The target is a glutaredoxin from Desulfomonile tiedjei, a member of a family of small redox proteins.

Target sequence: MTDAAHHEEELNDSPDAVLVEVICERYHCVMYDYAITTVEFVAEDFEKAVRVRPVVRRGNRENAERFFELCKRNGRHLSVPTILIDGKVVFTDVPGPEELRKAIEQALDARKSVADLG

The site combines a helical surface with neighbouring loops. The binder is a nanobody of 121 residues, numbered sequentially rather than by an antibody convention.

Starting binder: QVQLVETGGGLVQPGGSLRLSCAASGFTFSGNMMGWARQVPGKGLEWVSYIFFNGRTYYQDSVKGRFTISRDNAKSTVYLQMNSLKPEDTAVYYCATIRPGYGSGGITFSWGQGTQVTVSS

Structure prediction before any mutation:
Amino acid sequence: MTDAAHHEEELNDSPDAVLVEVICERYHCVMYDYAITTVEFVAEDFEKAVRVRPVVRRGNRENAERFFELCKRNGRHLSVPTILIDGKVVFTDVPGPEELRKAIEQALDARKSVADLG
Amino acid sequence: QVQLVETGGGLVQPGGSLRLSCAASGFTFSGNMMGWARQVPGKGLEWVSYIFFNGRTYYQDSVKGRFTISRDNAKSTVYLQMNSLKPEDTAVYYCATIRPGYGSGGITFSWGQGTQVTVSS
Repeated sequence: MTDAAHHEEELNDSPDAVLVEVICERYHCVMYDYAITTVEFVAEDFEKAVRVRPVVRRGNRENAERFFELCKRNGRHLSVPTILIDGKVVFTDVPGPEELRKAIEQALDARKSVADLG
Repeated sequence: QVQLVETGGGLVQPGGSLRLSCAASGFTFSGNMMGWARQVPGKGLEWVSYIFFNGRTYYQDSVKGRFTISRDNAKSTVYLQMNSLKPEDTAVYYCATIRPGYGSGGITFSWGQGTQVTVSS
């Protein structure tokens, strides 16, 4: 894992924490609030082992371009909200809390296996 | 199936107060995000407030400090306390439950039939 890099957007690349990103169109709408609140609620059970980061496209060229590239890599137009875990698309809607918890647990297990090798 | 029944609307003078209630049935109330939206005559539907099952709340800017959303999971009821009412708060108020999309994209809504709130001298 690379050390955390400081950017204007405060991106944190901790090797010990699973990063859950929520890609949304804009702030201050029920879609964003529901998605981020659901993810934060589940993430609380993992304390510092999981970090949550919103990725809002409106008014942010870098975020919009990143989403376009994700659509290309996935071979289709992804809907928003899109939920990434450690940079990979895992959900293209807002899942129920149990489905999200299982996906986070799988990512934590995968990180633990990589750490044991390294 | 999902039923949401709003009560508590009515006519009130500017500066007055009303408390809306929404009785819910047909789903697991304690696990759902609940909200209030309003339809101002001649305009579109707008969100007023919503409350998540862990108690986290959201308010549109025009009602912050005047309206308070709350829920009573034992009674499967969500409330909207509306204080310092203004004529521009006149609308039909709808209760909603907000649920996961489960492959349909985004999220899913169910709505009540609405209750009229009129703020007039």

All structures and binding effects described here come from computational prediction, and none has been measured in a laboratory. Initially, the binder's CDR2 lies along the target's helical residues V30, D33, Y34, T37 and F41, while CDR3 reaches M31, Y34 and the loop from D93 to P95. Each design is built on, and compared with, the best one so far, called the template.

## Design 1

Y50E and Y58N in CDR2, with P100W in CDR3, are predicted to be harmful, and the template stays. Binder Y50 packs against target V30 and D33 and hydrogen-bonds to D33, Y58 grazes D33, and P100 rests on target P95. The variant cannot be placed reliably, so its contacts are unknown. Glutamate beside D33 may cause charge repulsion, although no change is tested alone.

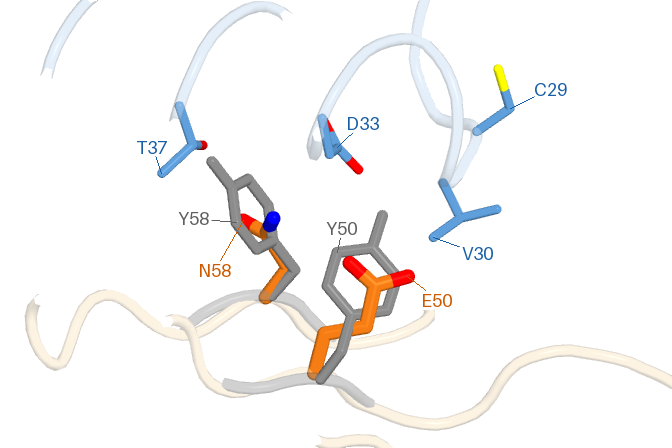
Y50E and Y58N laid onto the template's pose near target V30 and D33, with old side chains gray, new ones orange and target residues blue. Dashes in these pictures mark polar contacts in a single prediction; the description keeps to bonds found in a majority of the models.

## Design 2

Combining Y58D in CDR2 with R99Y and Y102W in CDR3 is predicted to be harmful, so the template is kept. Binder Y58 and R99 only brush target D33 and Y34, respectively, while Y102 forms a backbone hydrogen bond with target D93. No dependable pose emerges. The added aspartate may repel D33, and the larger rings may crowd CDR3.

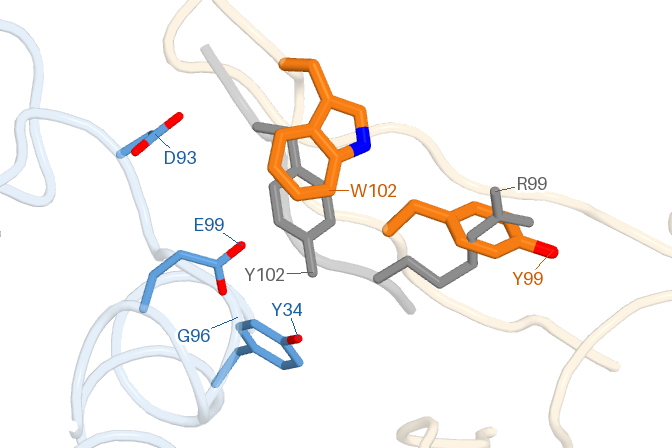
Y102W and R99Y laid onto the template's pose near target Y34 and D93.

## Design 3

For F52H in CDR2 with I98F and P100Y in CDR3, the predicted effect is harmful, and none is retained. Binder F52 and I98 both pack against target Y34, F52 also meets T37, and P100 covers P95. The variant's position is uncertain. Histidine offers less nonpolar surface than phenylalanine, and the new CDR3 rings may not fit where compact side chains sit.

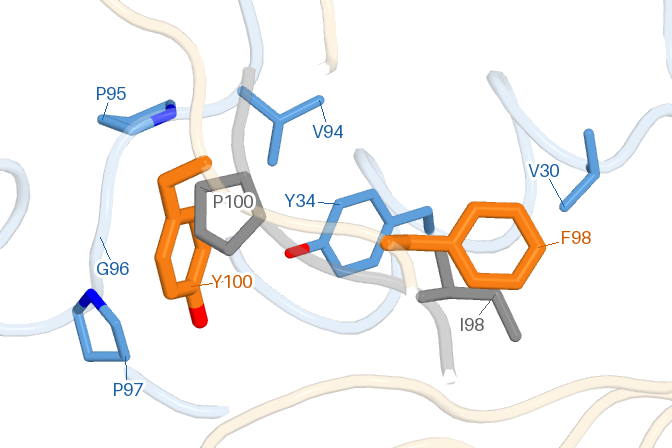
P100Y and I98F near target Y34 and P95.

## Design 4

Y50W and Y58L in CDR2, together with S104P in CDR3, are predicted to be harmful and are dropped. The binder's tyrosines flank target D33, and S104 lies at the edge of target D93. The model finds no settled arrangement. Tryptophan cannot reproduce the geometry of the Y50 hydroxyl, and proline could restrict the bend of CDR3.

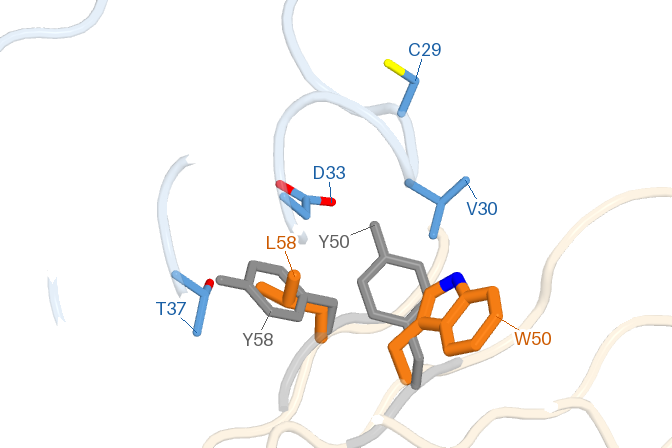
Y50W and Y58L laid onto the template's pose near target V30 and D33.

## Design 5

The set Y50T, N54A and Y102F is predicted to be harmful, leaving the template in place. In CDR2, binder Y50 contacts target V30 and D33, and N54 contacts F41; in CDR3, Y102 bonds to D93. No replacement contacts can be assigned. Threonine keeps a hydroxyl but is probably too short to stand in for Y50.

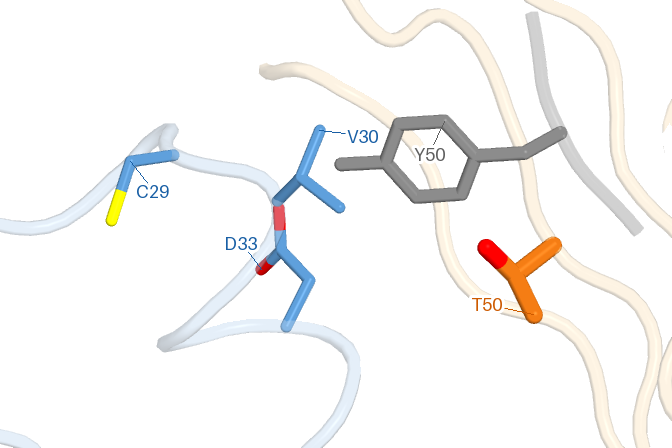
Y50T near target C29, V30 and D33.

## Design 6

Y50R and F53P in CDR2, again with Y102F in CDR3, make a combination predicted to be harmful, and it is discarded. Arginine could in principle pair with target D33, but the variant has no trustworthy pose. It gives up the Y50 ring against target V30, while proline replaces the ring on target F41 and may distort CDR2. The backbone bond at Y102 offers no clear explanation.

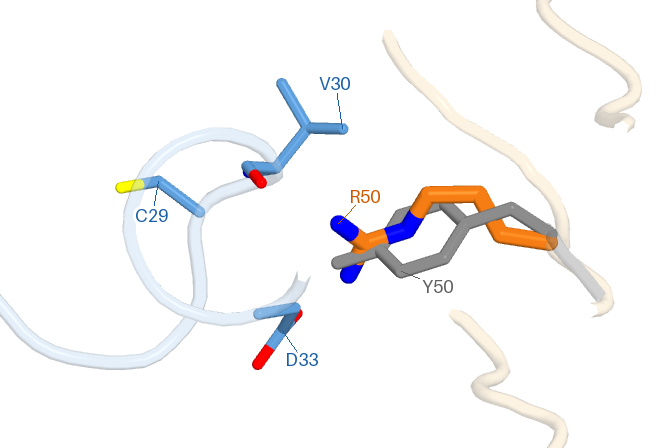
Y50R laid onto the template's pose near target V30 and D33.

## Design 7

Pairing F52L in CDR2 with G103K in CDR3 is predicted to be harmful, so neither is adopted. Binder F52 lies on target Y34 and T37, and G103 forms a backbone hydrogen bond with target D93. The new complex is poorly defined. Leucine lacks a flat aromatic face, and lysine, though complementary to D93 in charge, may disturb a turn that relies on glycine.

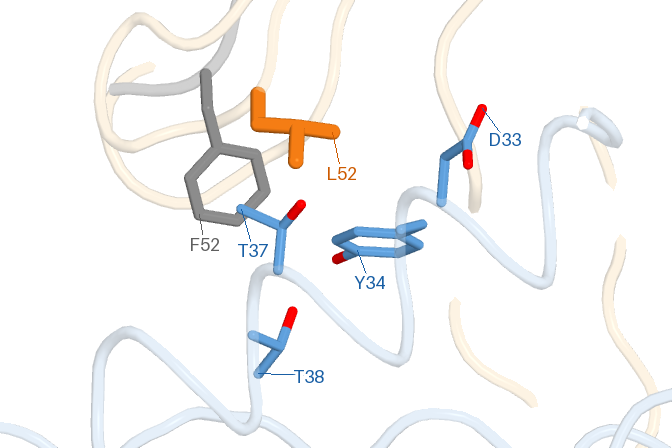
F52L near target Y34, T37 and T38.

## Design 8

R99F, P100S and G105A, all in CDR3, are predicted to be harmful, and the template stands. Binder P100 packs against target P95, whereas R99 only skims Y34 and G105 skims T92 and D93. With no reliable pose for the variant, one possible reading is that serine sacrifices both the packing and the rigidity of proline.

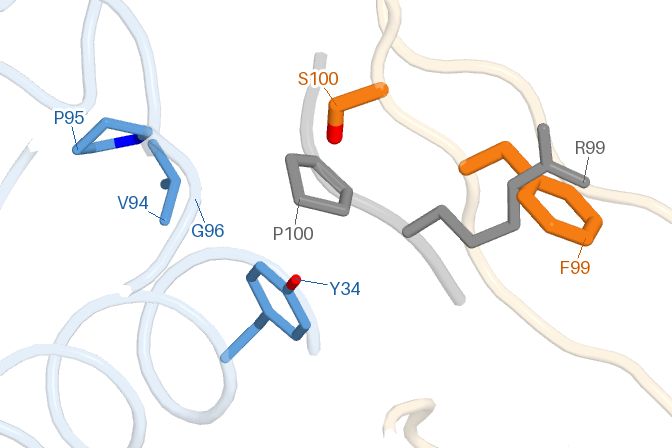
P100S and R99F laid onto the template's pose near target Y34 and P95.

## Design 9

With R56N in CDR2 and Y102K in CDR3, the prediction is again for a harmful effect, and both are set aside. Binder R56 hydrogen-bonds to target T37, and Y102 to D93 through the backbone. The variant is not docked with any certainty. Asparagine may fall short of T37, and positive charge near D93 does not rescue the pair.

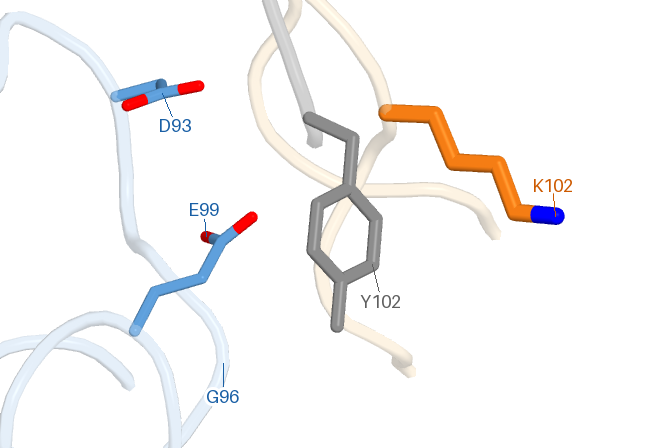
Y102K near target D93, G96 and E99.

## Design 10

Y50T in CDR2, now with Y102H and G105K in CDR3, is predicted to be harmful and is not kept. Binder Y50 contacts target V30 and D33, while Y102 and, more loosely, G105 adjoin D93. The binding mode is unresolved. Every design replacing Y50 so far has lost ground, suggesting that both its ring and its hydroxyl matter, though other changes always accompany the replacement.

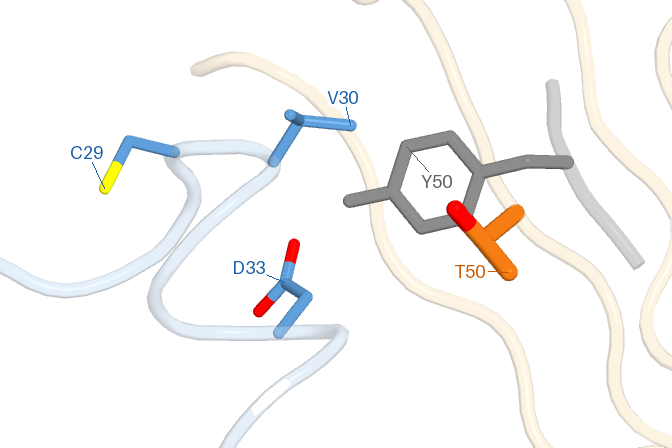
Y50T beside target C29, V30 and D33.

## Design 11

F52Y and Y58F in CDR2, with I107L in CDR3, are predicted to be very helpful, and this design becomes the template. Binder Y52 keeps the packing on target Y34 and T37, extends it to T38 and F41, and hydrogen-bonds to T38. F58 packs against target D33, which Y58 only grazed. L107 retains target M31, Y34 and V94 and adds V30, which binder I98 now also reaches.

These conservative changes appear to refine the fit: the rings remain, a hydroxyl finds a polar partner, and leucine covers more of a hydrophobic patch. Their individual contributions cannot be separated.

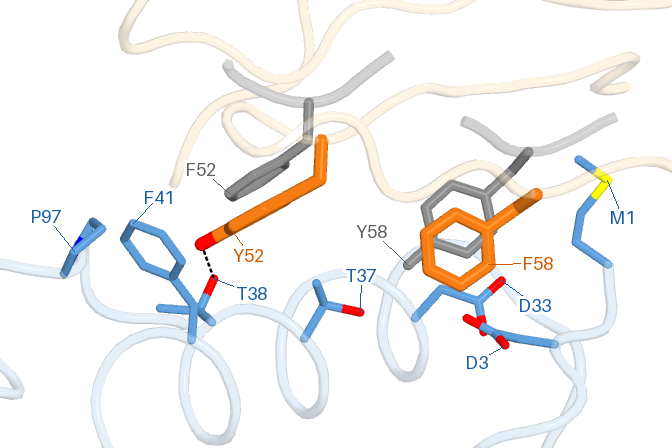
F52Y and Y58F near target D33, T37, T38 and F41.

## Design 12

N54Y in CDR2 and G106R in CDR3 are predicted to be very harmful, so design 11 remains the template. Binder N54 packs against target F41, and G106 sits just within reach of M31 and V94. The variant has no credible placement. Both changes add bulk, and arginine would bring a charge close to a nonpolar surface.

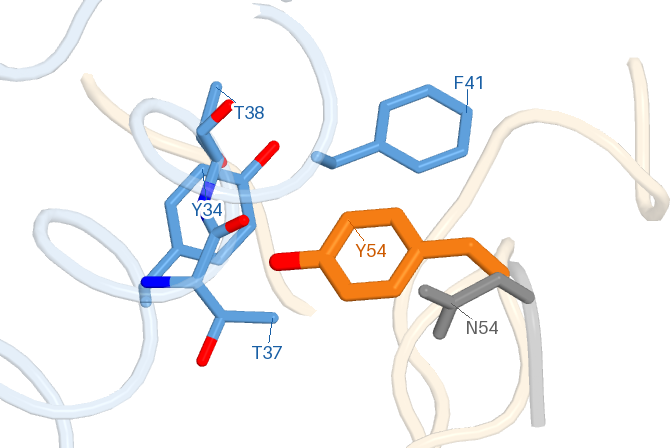
N54Y laid onto the template's pose near target T37, T38 and F41.

## Design 13

The predicted effect of F53L and G55D in CDR2, with T108S in CDR3, is strongly harmful, and the template is unchanged. Binder F53 now rests on target P97, while G55 and T108 have no consistent partner. The variant's pose is undetermined, and the contacts do little to explain so large a loss. Replacing G55 might strain the CDR2 turn.

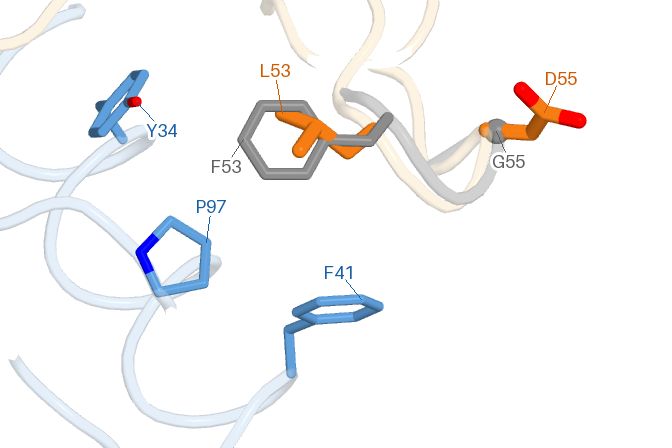
F53L and G55D laid onto the template's pose near target F41 and P97.

## Design 14

Y52K and F58R in CDR2, plus G103D in CDR3, are predicted to be severely harmful and are rejected. Binder Y52 spans target Y34 to F41 and bonds to T38, F58 lies on D33, and G103 bonds to D93. No stable pose is found. Flexible, charged side chains probably substitute poorly for the rings, and the new aspartate may repel D93.

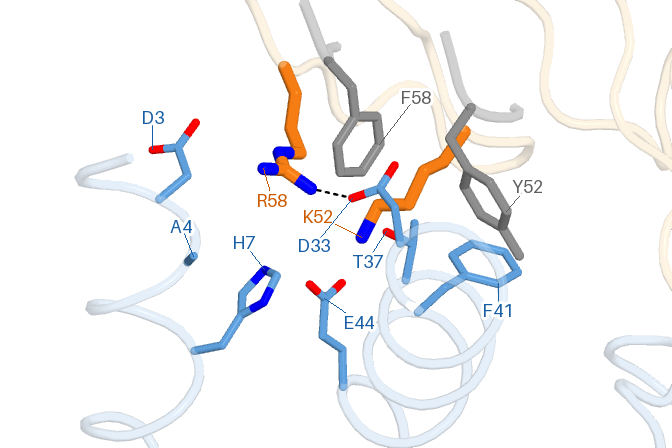
Y52K and F58R near target D33, T37 and F41.

## Design 15

Y50F, F53L and F58Q, all in CDR2, are predicted to be very harmful, and design 11 is retained. In the template, binder Y50 hydrogen-bonds to target D33 and the V30 backbone, F53 touches P97, and F58 packs against D33. The variant cannot be positioned with confidence. Phenylalanine keeps the ring at position 50 but lacks the hydroxyl, a plausible cause alongside the loss of the F58 ring.

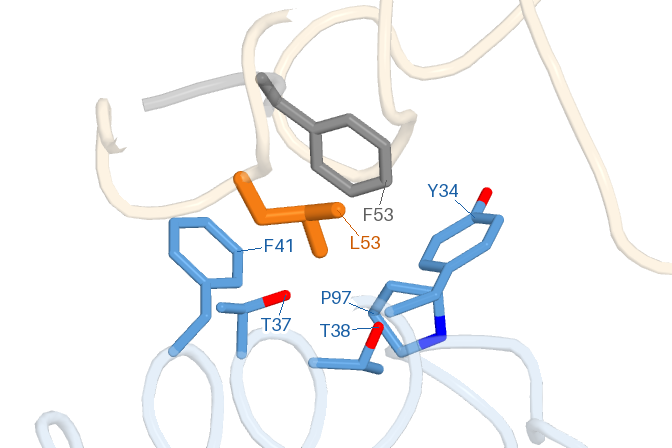
F53L near target Y34, F41 and P97.

## Design 16

G31N in CDR1 and R99G in CDR3 are predicted to be helpful, giving a new template. Binder position 31 has no persistent contact before or after, and position 99 goes from none to a slight touch on target Y34. The main differences lie nearby: binder P100 leaves target Y34 and gains G96, G101 forms a backbone-to-backbone hydrogen bond with V94, and Y102 makes a backbone bond with D93. Glycine may let CDR3 settle against the target loop in a way that the aromatic residues tried here do not, although G31N could contribute.

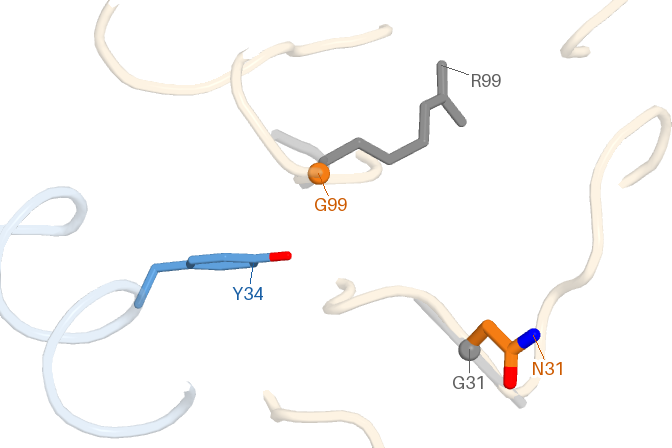
R99G and G31N with target Y34.

## Design 17

F53L and T57S in CDR2, with T108S in CDR3, are predicted to be helpful and are carried forward. Binder F53 packs against target F41 and P97 in the template, whereas L53 only grazes P97. S57 gains a faint contact with target D3, and position 108 still has no regular partner. These contacts do not account for the gain. F53L and T108S also occur in design 13, so its loss probably reflects G55D or the different template.

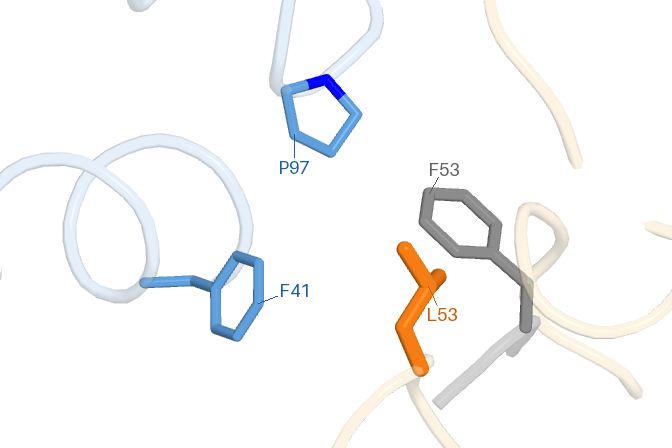
F53L near target F41 and P97.

## What the predictions favor

Design 17 is the best overall and is predicted to be much better than the start, with a moderately confident interface. It carries G31N, F52Y, F53L, T57S, Y58F, R99G, I107L and T108S.

Final binder: QVQLVETGGGLVQPGGSLRLSCAASGFTFSNNMMGWARQVPGKGLEWVSYIYLNGRSFYQDSVKGRFTISRDNAKSTVYLQMNSLKPEDTAVYYCATIGPGYGSGGLSFSWGQGTQVTVSS

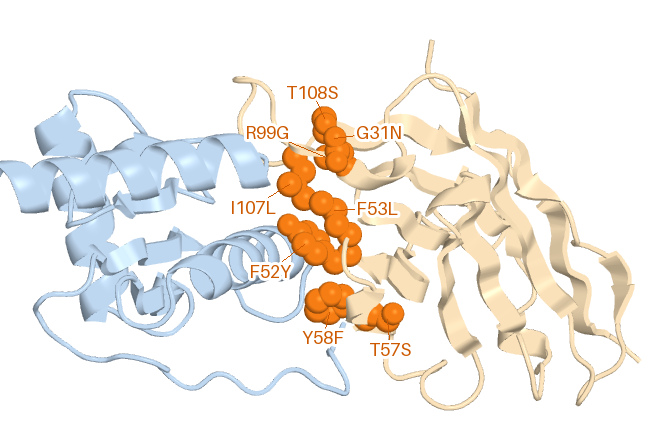
The final complex, with the target pale blue, the binder pale orange and side chains that differ from the start shown as orange spheres.

Along the target helix, the predictions favor aromatic side chains with well-placed hydroxyls. Binder Y50 bonds to target D33 and the V30 backbone, Y52 bonds to T38 while covering Y34, T37 and F41, and F58 packs against D3 and D33. Hydrophobic binder residues M33, W47, I98 and L107 together cover target V30, M31, Y34 and V94. At the rim, binder N54 meets target F41, R56 forms salt bridges with D3 and E40 and a hydrogen bond with H6, and K64 bonds to T2.

Against the target loop from D93 to G96, the predictions favor backbone complementarity. Binder P100 packs on target P95 and G96, G101 and G106 pair with the V94 backbone, and Y102 and G103 make backbone bonds with D93. Glycine appears to suit binder position 99, and position 53 does not seem to need a ring.

The predictions disfavor replacing Y50, removing the rings at binder positions 52 and 58, adding acidic residues near target D33 or D93, and placing bulk or charge on the CDR3 glycines. Because every design combines changes, each of these preferences remains an inference.